# Changing an antibody Fv against an NfeD-like domain

The target was an NfeD-like C-terminal domain-containing protein.

Target sequence: MTPLIRYSLLQLPGLLLIASLGWWAWSSGWVSAGTAVALFLVWLLKDALLYPLYRPALERQVPCGGQALVGRHATVITALHPVGRVRVDGESWRARSAHGEPVPAGRGVRVIDAEGLTLTVEPID

Starting Fv, numbered sequentially along each chain: VH: QVQLVQSGAEMKKPGASVKVSCKASGYTLTDYDMHWVRQAPGQGLEWMGWIHRGDGETNYAQKFQDWVTMTRDTSINTAYMELRLRSDDTAVYYCARLDIKGYYGYFDDWGQGTLVTVSS VL: DIQMTQSPSFLSASVGDRVTITCRASQGISSYLAWYQQKPGKAPKLLIYAASNLERGVPSRFGGSGSGTEFTLTISSLQPEDFATYYCQQLYTLPFTFGPGTKVEIK

In silico complex, binder last:
């Protein structure tokens, strides 16, 4: 489902409310049909202008597996030579060094990527 | 220049706790992981656990998991090991600094040891 | 956990002898092994890191070798100050574990 479609679905309750209020106000003689249409178009323009601000959040997939850990700090439990294990948030994960270099146990690392259940990490200076 | 100075010997009964201090000088405690190792009289060395230099996260050997607490006070550059004592916990307790050269770690500096005697 | 063993447990030797101490790991630890010397009443002192590298200030008569599961510490010409207990330690994975020690005594 594209971010545009998702954003559009989230705007439907607001569009229905504004359309309902505009129709009711026109029916009651408060505004002309032209005024009601103009206010509705301004509301649609607001939604279009706000889309670029929300797009990054709407494009974010639900994290699964190791991807939720990207950017986190970890501690090496088993030396990465170049594959070993790290601890992240109290849990042990298989990890590999980003550049193939060995990383000893006890060193702090940063998770930079994940493929399935294997993290890719780099040493923290 | 690097020096680890531990608190003095203690005598305790089973069920009591002991808190051994390890004051570091010549370096900043947050630059190196601190490990604790003990040695029963006439016996070998036994690794107990460590406290991570960056965030203070701890990792204990399974044997000590519910009995030991390792902490530190970075404002006075001092690490602590607190142990709830059992009758077989008489030992010399050491703090040791883990250093990393290239791809390898090792304990390059040790405290002088703190004898903890547990007697009924 | 990785179990470490050492042989022999005790060794009697004379000054000038060549001494060899063996350390074995229950699984491969690459070269993540250190050797320590401990004299009675003293903290251990690092001799060898990464299986074969001499720590600064350690006499050249000490040498280490091995990788994987079997390692040796060699003292080429034993001196009076070398009578001590020697421990190996794996630093491949937590928990870090030590060998049981080899006591070198004067003959």

All structures and binding outcomes here came from a model's predictions, not from measurements.

## Step 1: VL Ser30 to Val

VL Ser30, in CDR-L1, only grazed target His81. According to the model, changing it to Val likely enhanced binding, and the variant became the working design. Valine packed against His81, suggesting that a branched, nonpolar side chain covered the ring better than serine.

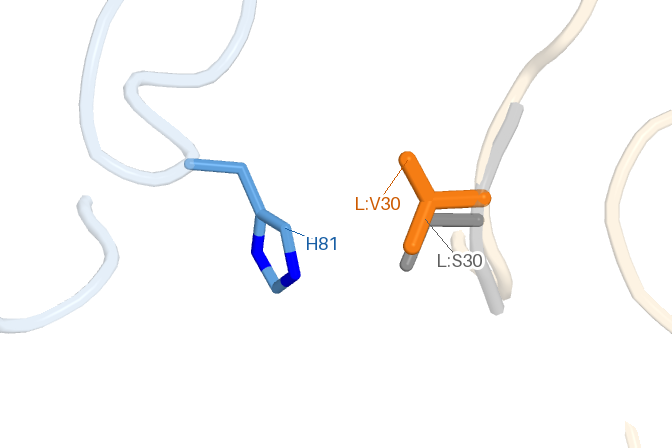
VL Ser30 (gray) to Val (orange), with target His81 (blue). Here and below, any dashes link polar atoms that lie close in one sampled model; the discussion ignores those that don't recur across predictions.

## Step 2: VL Tyr92 to Gly

VL Tyr92, in CDR-L3, lay against target Thr78 and Ala79 and shared a backbone hydrogen bond with Ala79. In the Gly variant, predicted recognition was poorer than in the working design, so Tyr stayed.

The backbone bond survived, but the packing vanished, as did a hydrogen bond from VL Thr93 to the target's Ile77 backbone. A new bond between VH Asn59 and target Arg87 apparently did not compensate. Glycine may also have made the loop too flexible.

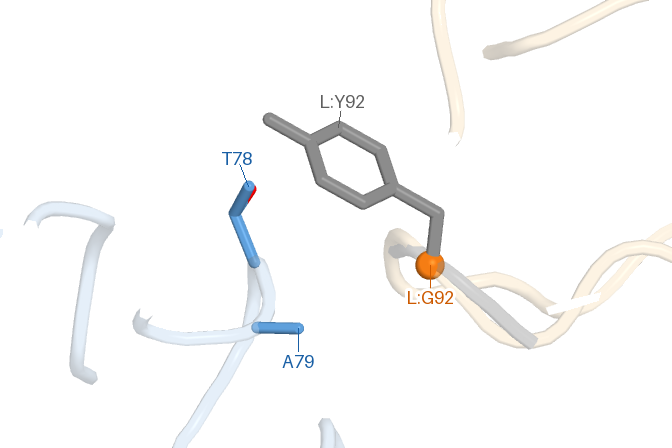
VL Tyr92 to Gly, with target Thr78 and Ala79.

## Step 3: VH Tyr103 to Arg

VH Tyr103, in CDR-H3, rested on target Pro102. In silico, the Arg variant's affinity declined sharply relative to the working design, and it was dropped. Arginine still packed against Pro102, so the contacts did not explain the loss. Tyrosine's phenol ring may have suited proline better than a flexible, charged chain.

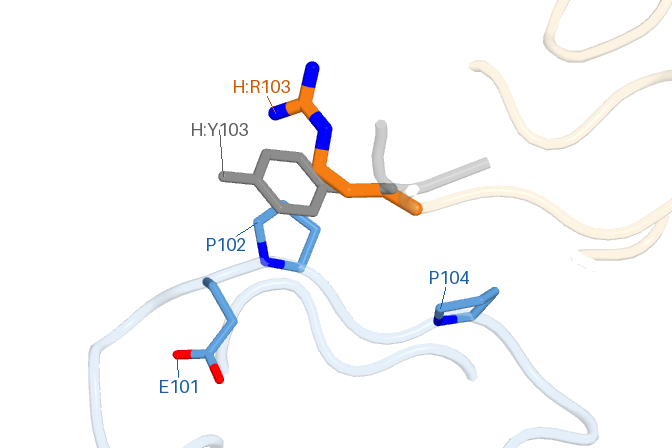
VH Tyr103 to Arg, with target Glu101, Pro102 and Pro104.

## Step 4: VH Tyr103 to Phe and VL Tyr32 to Phe

Both changes removed a hydroxyl. VH Tyr103 contacted target Pro102, while VL Tyr32, in CDR-L1, lay against target Ala79 and Pro104 and hydrogen-bonded to His81. The predicted effect was a much looser hold, and neither change was kept.

VH Phe103 retained its contact, but VL Phe32 retained only Ala79. The missing His81 bond was a plausible cause, although neither change was tested alone.

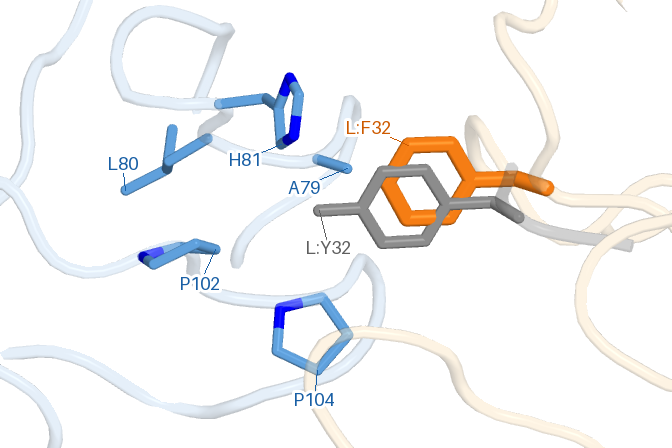
VL Tyr32 to Phe, with target Ala79, His81 and Pro104.

## Step 5: VH Arg53 to Tyr

Consider VH Arg53, in CDR-H2, whose positive charge sat near that of target Arg107. Changing it to Tyr left predicted binding about the same, and the working design kept Arg. Tyrosine only brushed target Gly106 and Gly108. Perhaps the repulsion had cost little, or its removal was offset elsewhere.

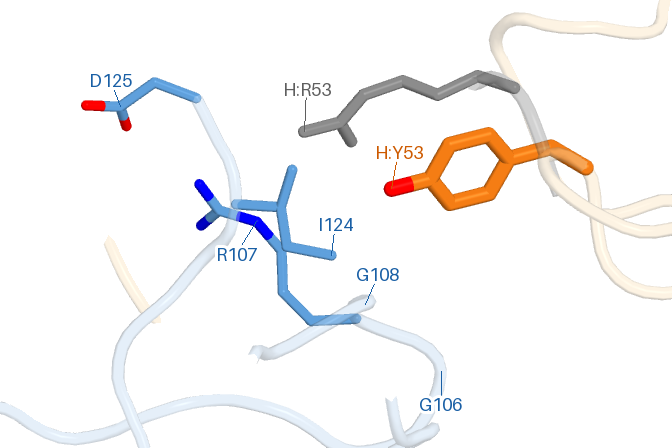
VH Arg53 to Tyr, with target Gly106, Arg107 and Gly108.

## Step 6: VH Tyr104 to Leu and VL Val30 to Ser

VH Tyr104, in CDR-H3, lightly touched target His81, against which VL Val30 packed. By the model's account, changing them to Leu and Ser likely diminished binding greatly, so both were discarded.

VH Leu104 skimmed target Pro104, VL Ser30 scarcely reached His81, and VH Arg53 gained contact with target Asp125. Undoing step 1 probably contributed to the loss, but the leucine's share was not isolated.

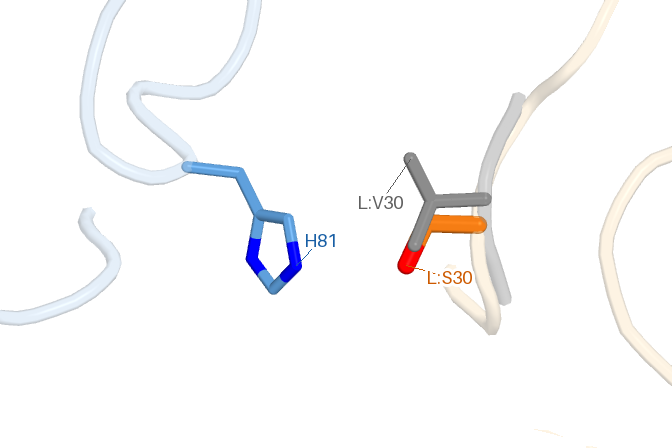
VL Val30 to Ser, with target His81.

## Step 7: VH Trp50 to Phe and VH Gly105 to Leu

VH Trp50, in CDR-H2, leaned on target Thr75, and VH Gly105, in CDR-H3, hardly met target Pro104. With Phe and Leu in their places, predicted recognition improved, and both joined the working design.

Phe50 settled against target Gly106, while Leu105 packed against Pro104. Giving the nonpolar proline ring a hydrophobic partner was a reasonable explanation, but either change could have supplied the gain.

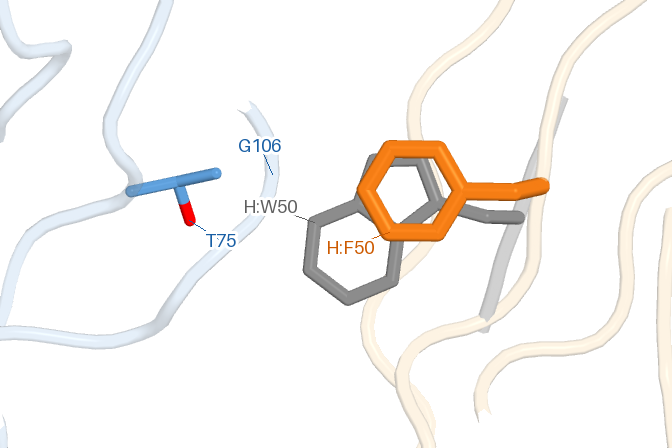
VH Trp50 to Phe, with target Thr75 and Gly106.

## Step 8: VL Thr93 to Val and VL Phe96 to Ile

In CDR-L3, VL Thr93 hydrogen-bonded to the target's Ile77 backbone and to Thr78, which it also packed against. VL Phe96 covered target Ala105. The double variant's computed affinity fell far below that of the working design, and it was set aside.

The model could not place this variant reliably, so no new contacts could be read. Valine resembles threonine in shape but lacks its hydroxyl, making lost hydrogen bonds one suspect and the missing Phe96 ring another.

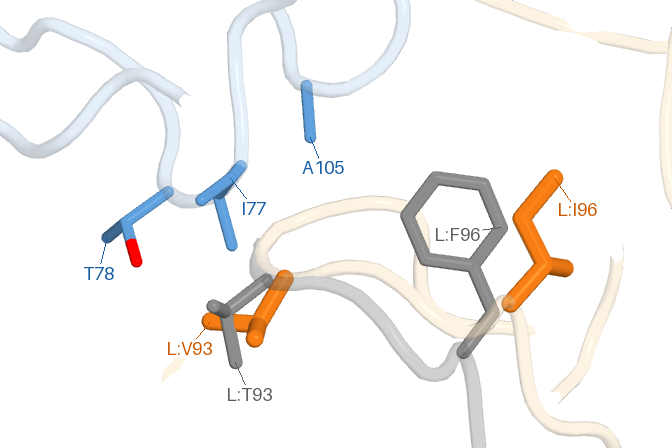
VL Thr93 to Val and VL Phe96 to Ile, with target Ile77, Thr78 and Ala105.

## Step 9: VH Tyr103 to Ser and VL Leu91 to Tyr

VH Tyr103 now lay across target Glu101 and Pro102, while VL Leu91, in CDR-L3, just reached target Ala105. Changing them to Ser and Tyr made the modelled hold far looser, and the working design stood.

Ser103 touched Pro102 and hydrogen-bonded to its backbone but lost Glu101, and Tyr91 still only grazed Ala105. The new bond may have been a poor trade for a broad ring, or Tyr91 may have crowded its neighbours.

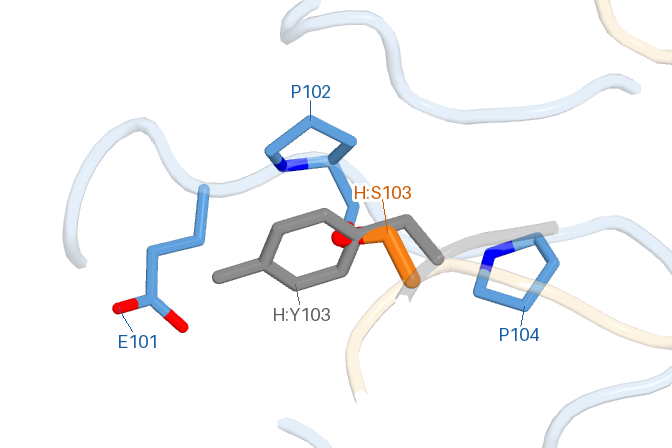
VH Tyr103 to Ser, with target Glu101, Pro102 and Pro104.

## Step 10: VL Thr93 to Leu

Take VL Thr93 alone, with its hydrogen bonds to target Ile77 and Thr78. Changing it to Leu badly hurt predicted binding, so Thr remained.

Again, no trustworthy arrangement of the complex emerged. Leucine is bulkier than valine, but neither side chain can hydrogen-bond, so the simplest inference from both steps was that this site needed threonine's hydroxyl.

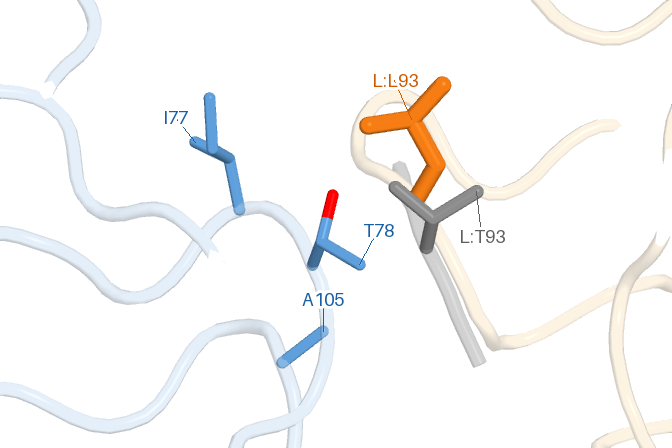
VL Thr93 to Leu, with target Ile77, Thr78 and Ala105.

## Step 11: VH Glu57 to His and VL Leu94 to Gln

VH Glu57, in CDR-H2, had no consistent partner on the target. VL Leu94, in CDR-L3, packed against target Ile77, and their backbones shared a hydrogen bond. The model indicated that His and Gln together likely weakened binding severely, and neither was carried forward.

His57 gained packing and a hydrogen bond with target Thr75. Gln94 kept the backbone bond but lost the packing, and VH Phe50 came away from target Gly106. These losses plausibly outweighed the gain, with polar glutamine a poor match for isoleucine.

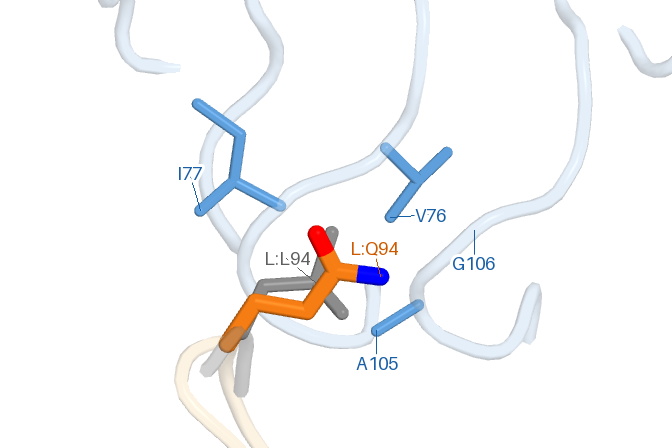
VL Leu94 to Gln, with target Val76, Ile77, Ala105 and Gly106.

## Step 12: VH His52 to Arg and VH Ile100 to Glu

VH His52, in CDR-H2, brushed target Gly106 and Gly108, and VH Ile100, in CDR-H3, by now only skimmed target Pro104. In the variant with Arg and Glu, predicted recognition improved, and it became the working design.

Arg52 hydrogen-bonded to target Thr75 and the Gly106 backbone, and lay along Arg107 and Gly108. Glu100 formed a salt bridge with Arg107. Replacing marginal contacts with complementary polar ones probably explained the gain, though the credit belonged to the pair.

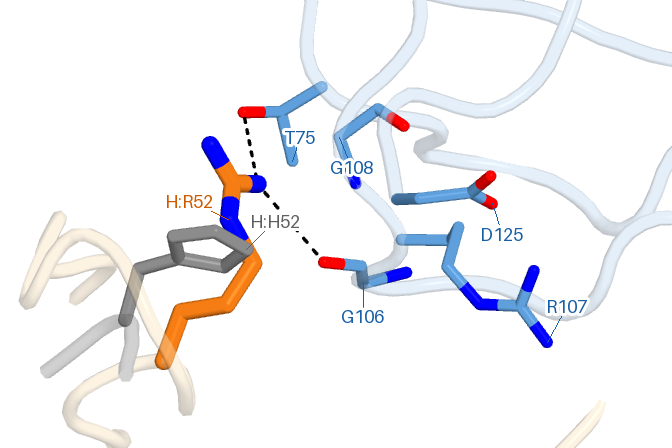
VH His52 to Arg, with target Thr75, Gly106, Arg107 and Gly108.

## Step 13: VH Asn59 to Arg and VH Tyr103 to Ile

VH Asn59, in CDR-H2, made glancing contact with target Thr75, Ile77 and Arg87, while VH Tyr103 sat on target Pro102. In silico, affinity declined with Arg and Ile in place, and the working design was retained.

Arg59 packed against Thr75 and Arg87, bringing two positive charges together, and Ile103 still met Pro102. Repulsion, loss of the tyrosine ring, or both could have been responsible.

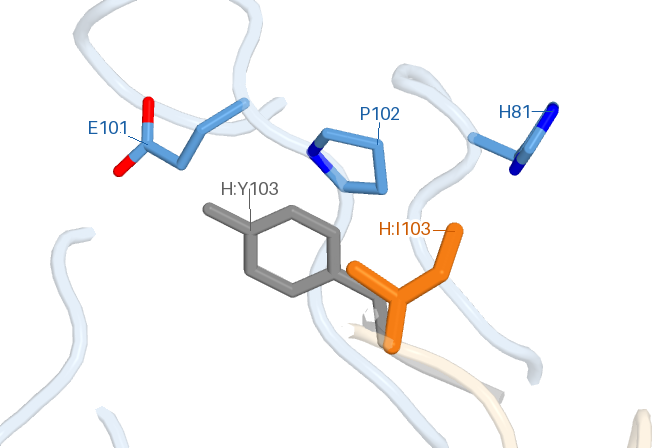
VH Tyr103 to Ile, with target His81, Glu101 and Pro102.

## Step 14: VL Phe96 to Val

This change shortened VL Phe96, the CDR-L3 residue covering target Ala105. The predicted hold was looser, so Phe was kept.

Valine made no lasting contact with the target, probably because it was too short. VH Asp33 gained a salt bridge with target Arg107 and VH Arg53 packed against the same residue, apparently without making up the difference.

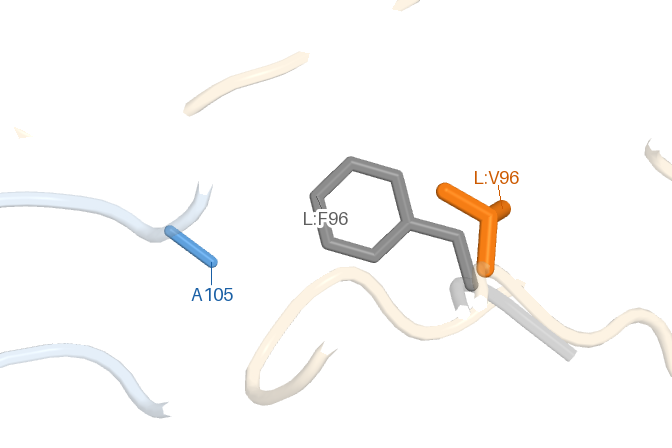
VL Phe96 to Val, with target Ala105.

## The final design

The best design came from step 12 and carried VL Ser30 to Val, plus VH Trp50 to Phe, His52 to Arg, Ile100 to Glu and Gly105 to Leu. Its interface was modelled confidently, and its predicted binding was far better than the starting design's.

Final sequence: VH: QVQLVQSGAEMKKPGASVKVSCKASGYTLTDYDMHWVRQAPGQGLEWMGFIRRGDGETNYAQKFQDWVTMTRDTSINTAYMELRLRSDDTAVYYCARLDEKGYYLYFDDWGQGTLVTVSS VL: DIQMTQSPSFLSASVGDRVTITCRASQGIVSYLAWYQQKPGKAPKLLIYAASNLERGVPSRFGGSGSGTEFTLTISSLQPEDFATYYCQQLYTLPFTFGPGTKVEIK

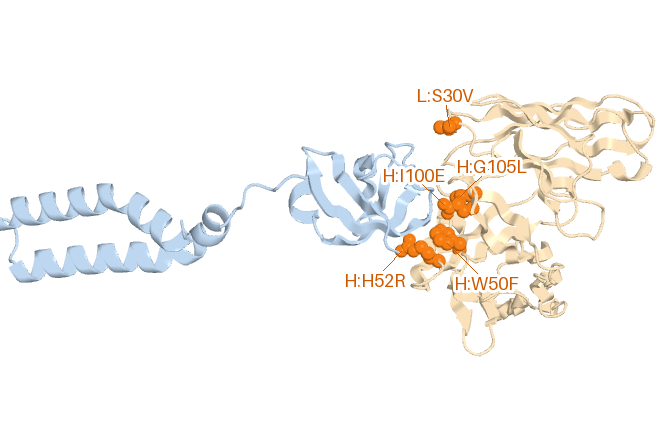
The final complex, with the target pale blue, the binder pale orange and side chains that differ from the start as orange spheres.

## What this target wanted from a binder

Along target residues 77 to 79, the predictions favored an intact CDR-L3: VL Tyr92 and Leu94 for packing alongside their backbone bonds, and especially Thr93 for its small, hydrogen-bonding side chain. They also favored the reach of VL Phe96 to target Ala105, and nonpolar VL Val30 with hydrogen-bonding Tyr32 around target His81.

In VH, they favored Tyr103 on target Pro102. Supported only as pairs were hydrophobic Phe50 and Leu105, against target Gly106 and Pro104, and charged Arg52 and Glu100, which supplied hydrogen bonds to target Thr75 and Gly106 and a countercharge for Arg107.

The predictions argued against shrinking the contacting aromatic residues or making VL Thr93 nonpolar. Less certainly, they disfavored removing the tyrosine hydroxyls, making VL Leu94 polar, or placing a positive charge beside target Arg87.